# A nanobody against a phage tail assembly protein

The target was a phage tail assembly protein from Betaproteobacteria: MITQVGVLPVGIEVDGVVHSEFELRPQLVRDSIEALKDERAVGNDSLFGLALLAQQLMKLGSLQKEQITLDLLLDAYDVDMSVLMEAAASLRERLKTFRGEASQPAQAAATTA

The starting nanobody, numbered sequentially rather than by an antibody scheme, was: QVQLVETGGGLVQAGGSLRLSCAASGRTFSAYIMAWFRQAPGTEREFVALIISPRFTKYADSVKGRFVISRDNDKNMAYLQMNSLKSEDTAIYYCGAGTGRFVIVDGNQVDLDYWGQGTQVTVSS

Predicted starting complex, target first:
């Protein structure tokens, strides 16, 4: 499975521990459905986007998955959120060519006549 | 501009151990995502391990439990401790660095910005 792994510039503090390392998976259709279960995300694109990121985060420091919530992300510094949003956008873009990259354009050009 | 230099390769008997080192240039080493790859003759370059911090490492299944990746940010060094070596571990080992805030990981592929020249590891029976 393709993922984005990285590190937040500031990190999110929970109970005196700063959590900076992250792993994002690609957005699934299920994530949109789960995000809309929080009524605050209905009709609010910014909150919906944060709820999606909370679903996609497989890892954030040593936090349990259940701790990675919309409310947690609402208190994050904007510079950290910018990194997460960039990572998610980059992952989405890479996913568009994910299976195509296994073919390599130069290899395809060399193989057929 | 980041330069990476691997050392510590050599000939080792099966079952033995070897420690590879990667010296990195650059003032922001602590922010790099460091990784090791390897390539045997006639094969594609294969992911071995990556490290973001002591709390975030990932390993290829083929080396999990035998290899340990680490880093020393004060010395701008990354390390690969290789234990219980097998003949299948014979390869050129490359250190790589991602200098952005994140990198794509896809099984045996990691998009890194810089690579070292490699160091040969040969495991004899």
């Amino acid at each position: 499975m393709i993922t984005q792994v990285g590190v937040l510039p500031v990190g999110i503090e929970v109970d005196g521990v700063v959590h900076s390392e992250f792993e994002l998976r690609p957005q699934l259709v299920r994530d949109s459905i789960e995000a809309l279960k929080d009524e605050r995300a209905v009709g609010n694109d910014s909150l919906f986007g944060l709820a999606l990121l909370a679903q996609q985060l497989m890892k954030l420091g040593s936090l349990q998955k259940e701790q990675i919530t919309l409310d947690l992300l609402l208190d994050a510094y904007d510079v950290d959120m910018s990194v997460l949003m960039e990572a998610a956008a980059s992952l989405r873009e890479r996913l568009k060519t994910f299976r195509g990259e296994a073919s390599q354009p130069a290899q395809a050009a060399a193989t057929t006549a | 501009q980041v330069q990476l230099v691997e050392t510590g390769g050599g000939l080792v008997q099966a079952g033995g151990s070897l420690r590879l080192s990667c010296a990195a240039s650059g003032r922001t080493f602590s922010a790099y995502i460091m990784a090791w790859f390897r390539q045997a003759p006639g094969t594609e370059r294969e992911f071995v391990a990556l490290i973001i911090s002591p709390r975030f490492t990932k390993y290829a299944d083929s080396v999990k439990g035998r290899f340990v990746i680490s880093r020393d940010n004060d010395k701008n060094m990354a390390y690969l401790q290789m234990n219980s070596l097998k003949s299948e571990d014979t390869a050129i080992y490359y250190c790589g660095a991602g200098t952005g805030r994140f990198v794509i990981v896809d099984g045996n592929q990691v998009d890194l910005d810089y690579w070292g020249q490699g160091t040969q590891v040969t495991v004899s029976s």

All structures and binding effects described here came from computation, not experiment.

## CDR3 along the target's N-terminal strand

The first design carried V105->K in the binder's CDR3. V105 had paired its backbone with target T3 and rested its side chain on target V5. Predicted binding was greatly reduced, and the starting design remained the incumbent, the best so far. No reliable binding mode emerged, probably because a long, charged lysine made a poor cover for the hydrophobic V5.

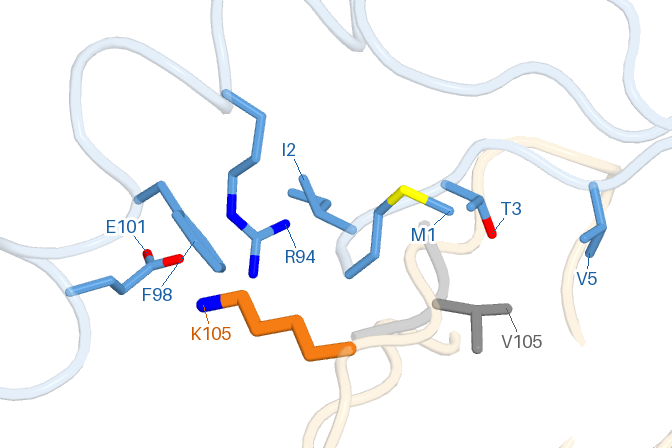
V105->K overlaid on the earlier pose near target T3 and V5, with the old side chain gray, the new one orange and target residues blue. Dashes in these pictures mark polar contacts in a single prediction; the text follows the consensus of the predictions, so the two can differ.

F102->G removed a CDR3 ring that lay between target Q4 on the strand and V83, E86 and A87 on a helix. The mutation was computed to be unfavorable and was dropped. The complex could not be modelled with confidence; glycine presumably left that space empty and loosened the loop.

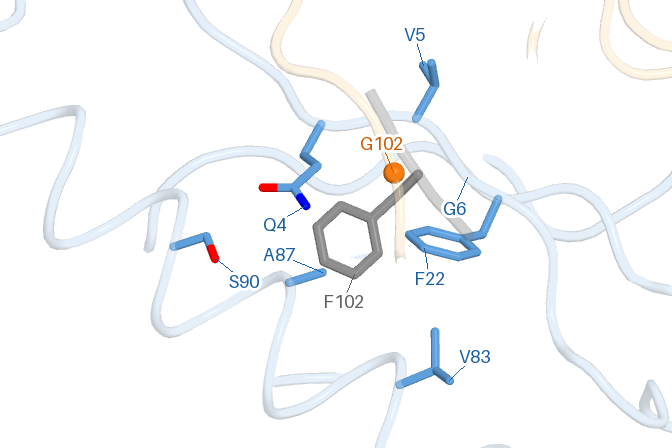
F102->G with target Q4, V83 and A87.

## CDR2 and the face of the sheet

In CDR2, S53->E replaced a serine that touched and hydrogen-bonded to target E21. Predicted binding was essentially unchanged, so the incumbent stayed. E53 only grazed target V7. Binder I52 lost contact with target E21 and binder F56 with target E23, while binder V103 gained a backbone hydrogen bond to target Q4. The serine's bond appeared dispensable, although small adjustments elsewhere may have offset its loss.

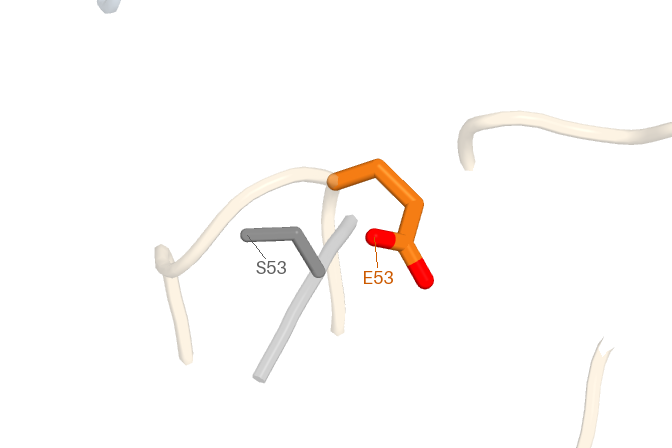
S53->E with the old binder overlaid on the new pose and no target residue near enough to draw.

The neighboring I52 sat against target V5, G6, V7 and E21. The mutation I52->Q was predicted to weaken binding severely and was rejected. With no dependable pose, the likely explanation was that a polar amide suited this largely nonpolar patch badly.

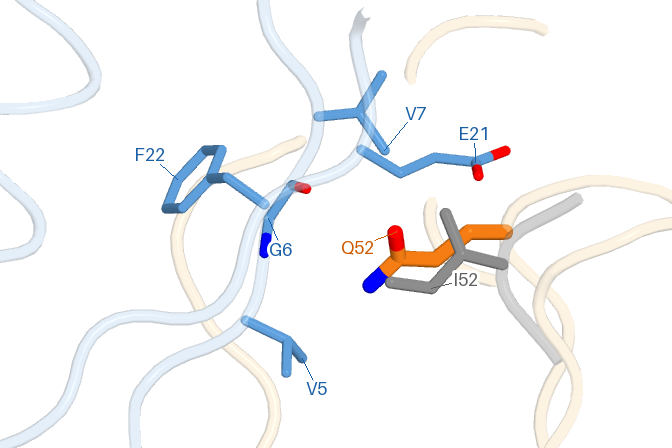
I52->Q with target V5, G6, V7 and E21.

F56->V shortened a CDR2 side chain that spread over target V5, E21, F22, E23 and K59. Predicted binding was reduced, and F56 was kept. The model did not settle on a complex. Valine was hydrophobic too, but probably lacked the reach and flat surface to cover so broad an area.

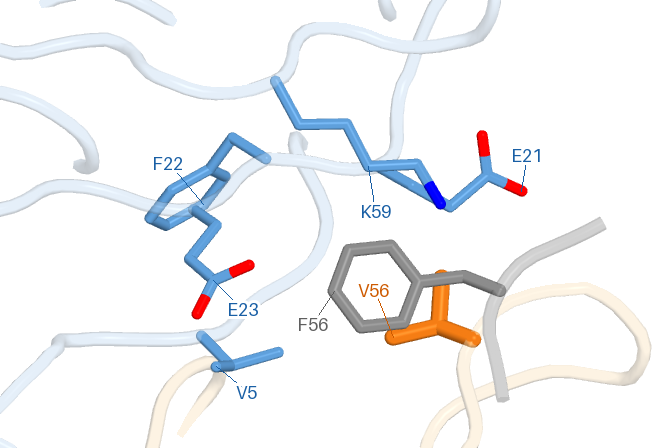
F56->V with target V5, E21, F22, E23 and K59.

I52->Y put an aromatic ring where isoleucine had met target V5, G6, V7 and E21. This was computed to be highly unfavorable, and the incumbent stood. The placement of the binder again became uncertain. Taken with the glutamine result, this suggested a snug site, intolerant of extra bulk or polar groups.

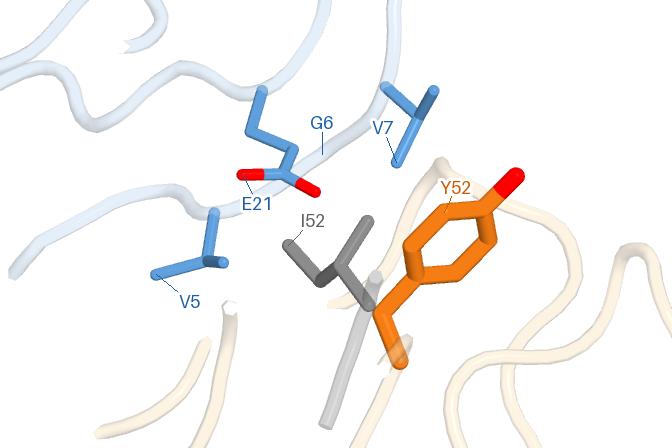
I52->Y with target V5, G6, V7 and E21.

## CDR3 between strand and helix

V103->A trimmed a CDR3 residue whose contribution was a backbone hydrogen bond to the backbone of target V5. Predicted binding was about the same, and the mutation was not carried forward. A103 preserved the bond, though binder F102 slipped away from target V83. A contact made through the main chain evidently did not need valine's branches.

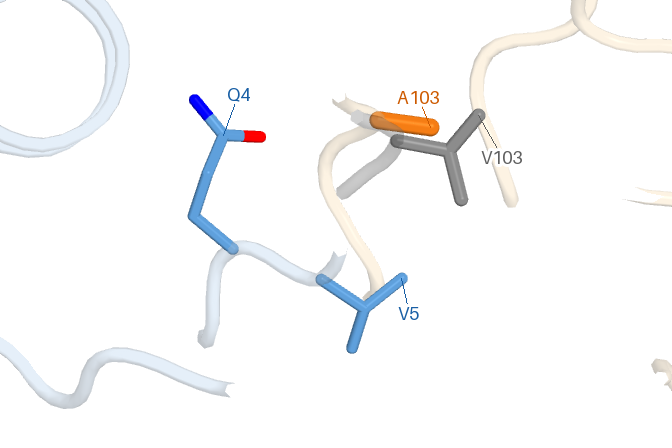
V103->A with target Q4 and V5.

F102->N exchanged the ring lying against target Q4, V83, E86 and A87 for a small amide. Predicted binding fell sharply, leaving the incumbent in place. No credible pose was found. Asparagine could in principle hydrogen-bond to Q4, but probably filled too little of the space.

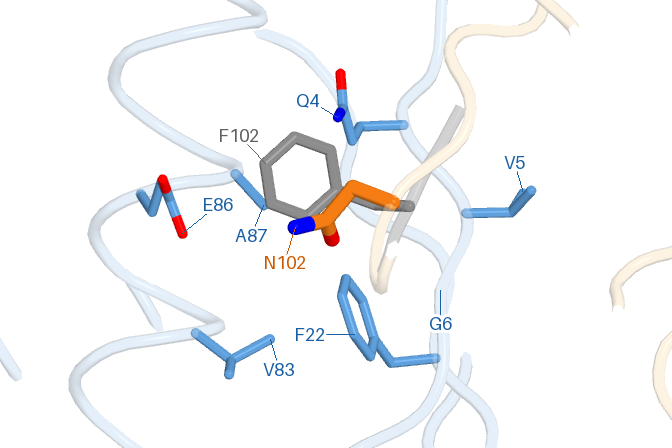
F102->N with target Q4, V83, E86 and A87.

F102->I offered the same target residues, Q4, V83, E86 and A87, a branched aliphatic side chain. It was predicted to weaken binding and was set aside. The binding mode was unresolved, which suggested that hydrophobicity alone could not substitute for the ring's shape.

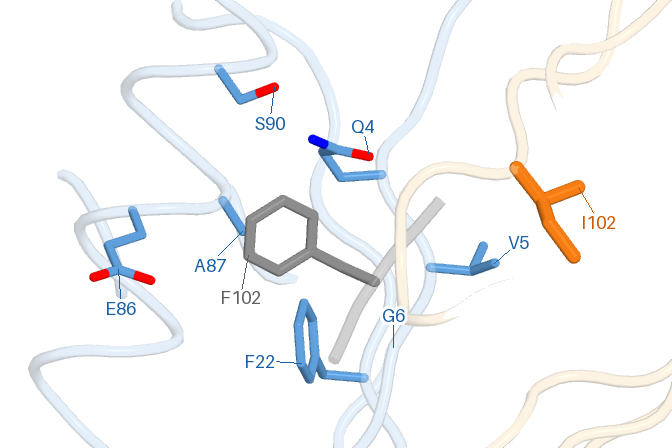
F102->I overlaid on the earlier pose near target Q4, E86 and A87.

Further along CDR3, I104->S replaced an isoleucine that touched target I2, Q4, L91 and R94 and hydrogen-bonded to Q4 through its backbone. Predicted binding was improved, and this design became the incumbent. S104 kept the backbone bond and added hydrogen bonds to target Q4 and R94, while binder F102 moved its contact from target V83 to S90. A small hydroxyl-bearing residue seemed to suit these polar neighbors better than a bulky hydrocarbon did.

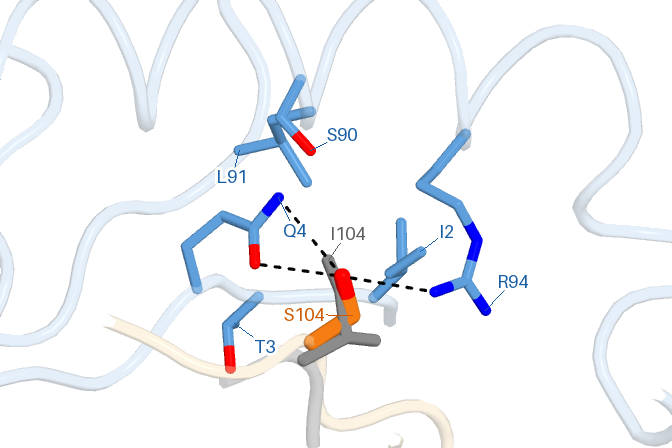
I104->S with target I2, Q4, L91 and R94.

F102->I was then made with S104 present, where the ring touched target Q4, E86, A87 and S90. The mutation was computed to be strongly unfavorable and was discarded. It gave no trustworthy pose in this background either, reinforcing the inference that the gap between strand and helix favored a flat side chain.

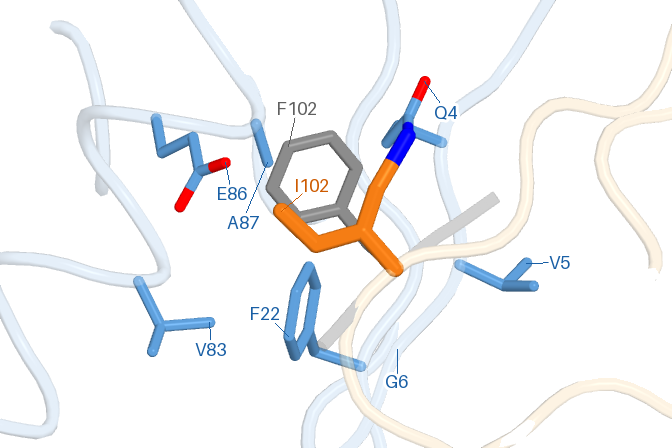
F102->I with target Q4, V83, E86 and A87.

## The CDR2 contacts around V5

In the incumbent, binder I52 lay against target V5, G6 and E21. I52->M reduced predicted binding, so isoleucine was retained. M52 still reached target V5 and G6, and touched V7 in place of E21. Unlike glutamine and tyrosine, methionine kept a defined pose, consistent with a preference for aliphatic residues. Its flexible, unbranched chain may have fitted less firmly than isoleucine.

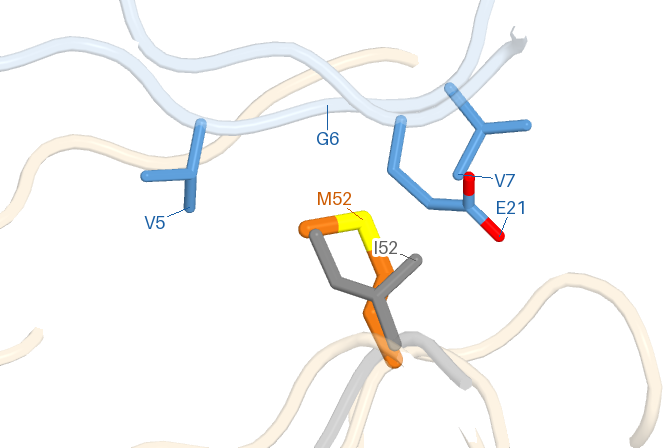
I52->M with target V5, G6, V7 and E21.

F56->Y added a hydroxyl to the ring covering target V5, E21, E23 and K59. Predicted binding was effectively unchanged, and the incumbent was kept. Y56 still covered V5, E21 and K59 and now hydrogen-bonded to E23. Binder R55 gained a hydrogen bond to the backbone of target V18, but binder K58 lost its salt bridge to E23. The ring's packing apparently mattered most, with the polar gains and losses roughly cancelling.

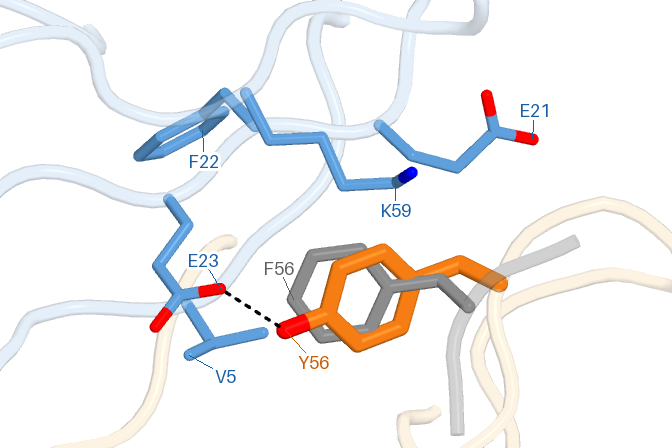
F56->Y with target V5, E21, E23 and K59.

## Side chains around Q4, E23 and the helical flank

D111->S removed a CDR3 carboxylate that formed a salt bridge with target R94. The computed effect on binding was neutral, and the mutation was not adopted. S111 made no lasting contact with the target, while binder S104 came to rest against R94. The bridge probably contributed little, as is common for ion pairs that compete with water.

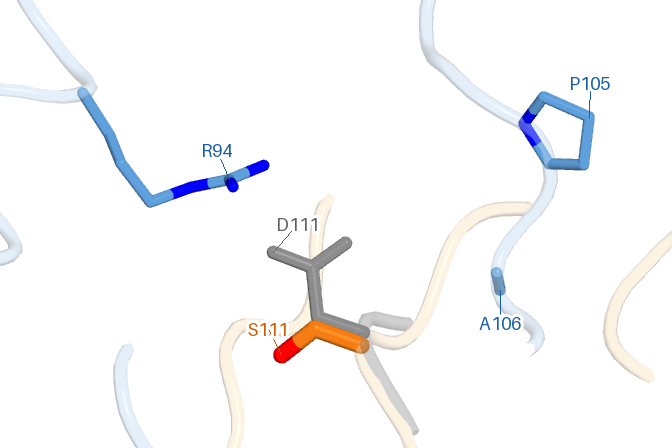
D111->S with target R94, P105 and A106.

F102->H substituted an imidazole for the phenyl ring touching target Q4, E86, A87 and S90. This was predicted to strengthen binding, and the design took over as incumbent. H102 lay against Q4 and A87 and hydrogen-bonded to Q4. Binder R101 gained contact with target V7 and a hydrogen bond to its backbone. Meanwhile binder I52 lost target E21, and binder S104 lost its backbone bond to Q4 and its bond to R94. Histidine probably succeeded by combining a hydrogen-bonding group with the flat ring that glycine, asparagine and isoleucine all lacked.

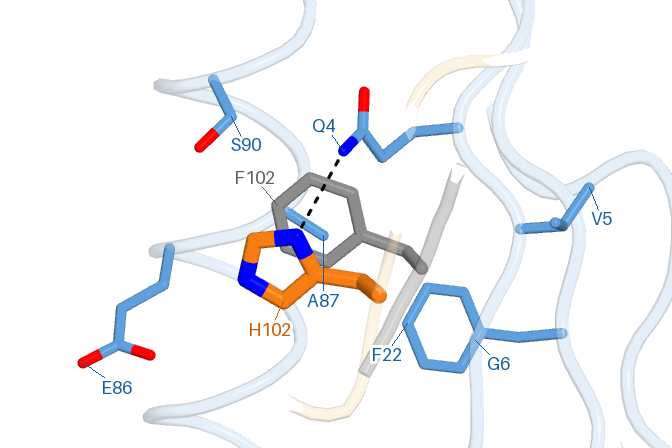
F102->H with target Q4, E86, A87 and S90.

K58->A removed the binder lysine that formed a salt bridge with target E23. Predicted binding was greatly reduced, and the lysine stayed. No well-defined complex was obtained. The bridge had been lost without penalty in the F56->Y design, but there tyrosine had bonded to E23 and the lysine was still present. E23 may therefore have needed a polar partner of some kind, or a positive charge nearby.

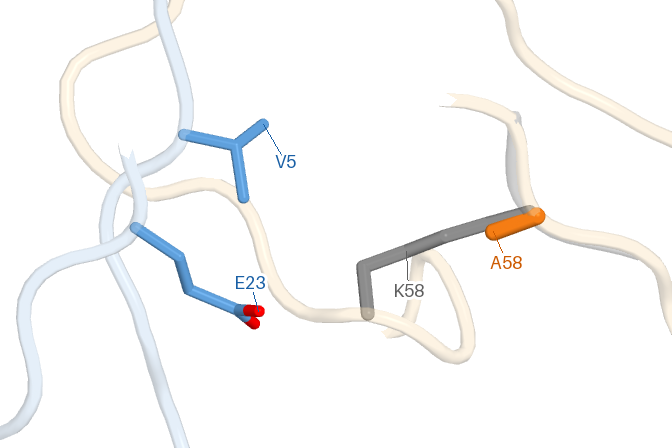
K58->A overlaid on the earlier pose near target V5 and E23.

S104->E replaced the binder serine that hydrogen-bonded to target Q4. The mutation was computed to be very unfavorable and was abandoned. Although target R94 offered a complementary charge, no convincing pose resulted. Glutamate was perhaps too long, or too costly to strip of water, at a site where serine had also outperformed the larger isoleucine.

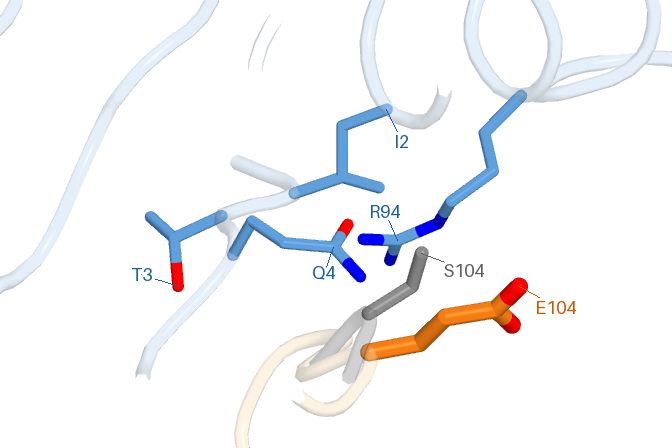
S104->E with target I2, Q4 and R94.

At the edge of the interface, Q109->R changed a CDR3 residue that only brushed target E101. Predicted binding was improved, making this design the new incumbent. R109 had just marginal contact with target E101 and A102, so the contacts did not explain the gain. Longer-range attraction between arginine and E101 was one possibility.

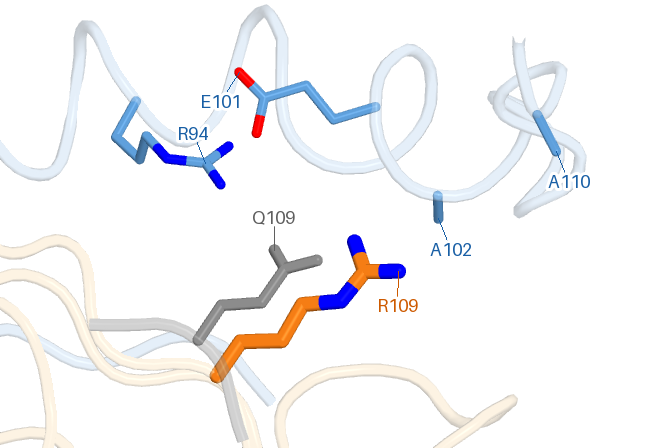
Q109->R with target R94, E101 and A102.

V103->I enlarged the binder residue whose backbone paired with target V5. It was predicted to weaken binding substantially, and the incumbent was retained. I103 kept the backbone bond and even added side-chain contact with V5, so the contacts gave no clear cause. Since alanine had been tolerated earlier, the extra bulk may have strained the fit between the paired strands.

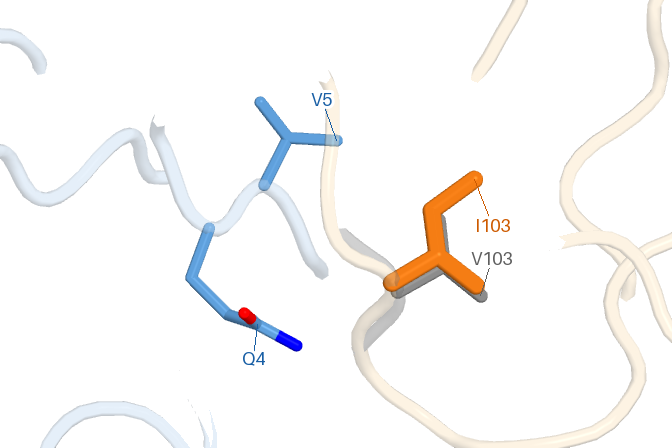
V103->I with target Q4 and V5.

## The interface as a whole

The best design combined I104->S, F102->H and Q109->R. Its interface was modelled with confidence, and its predicted binding was greatly improved over the start.

Its sequence was: QVQLVETGGGLVQAGGSLRLSCAASGRTFSAYIMAWFRQAPGTEREFVALIISPRFTKYADSVKGRFVISRDNDKNMAYLQMNSLKSEDTAIYYCGAGTGRHVSVDGNRVDLDYWGQGTQVTVSS

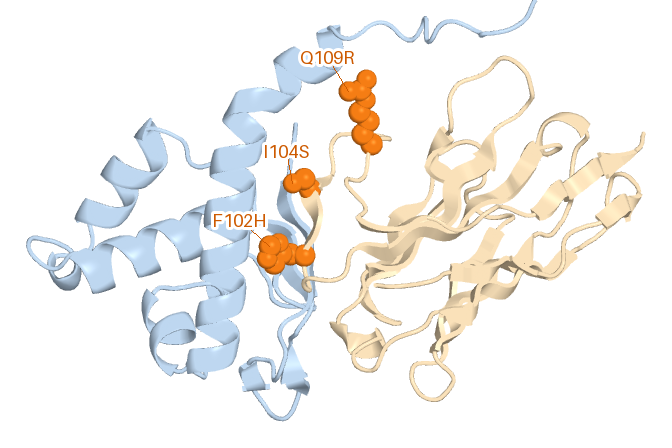
The whole final complex, with the target pale blue, the binder pale orange and the side chains that differ from the start as orange spheres.

The predictions favored a binder that paired its CDR3 backbone with the target's N-terminal strand, with binder R101, V103 and V105 bonding to target V7, V5 and T3. Along that stretch, they favored valine or alanine at binder position 103 and valine over lysine at 105. Position 102 called for a flat ring, preferably histidine with its bond to target Q4, and 104 for a small polar residue such as serine.

In CDR2, the modelled preferences were isoleucine at 52 against target V5 to V7, phenylalanine or tyrosine at 56 across the sheet, and lysine at 58 beside target E23. Binder positions 53 and 111 each tolerated the substitution tried, and arginine at 109 helped for uncertain reasons.

The predictions argued against losing the ring at binder position 56 or 102, removing the lysine at 58, placing polar or bulky residues at 52, enlarging 103, and introducing lysine at 105 or glutamate at 104.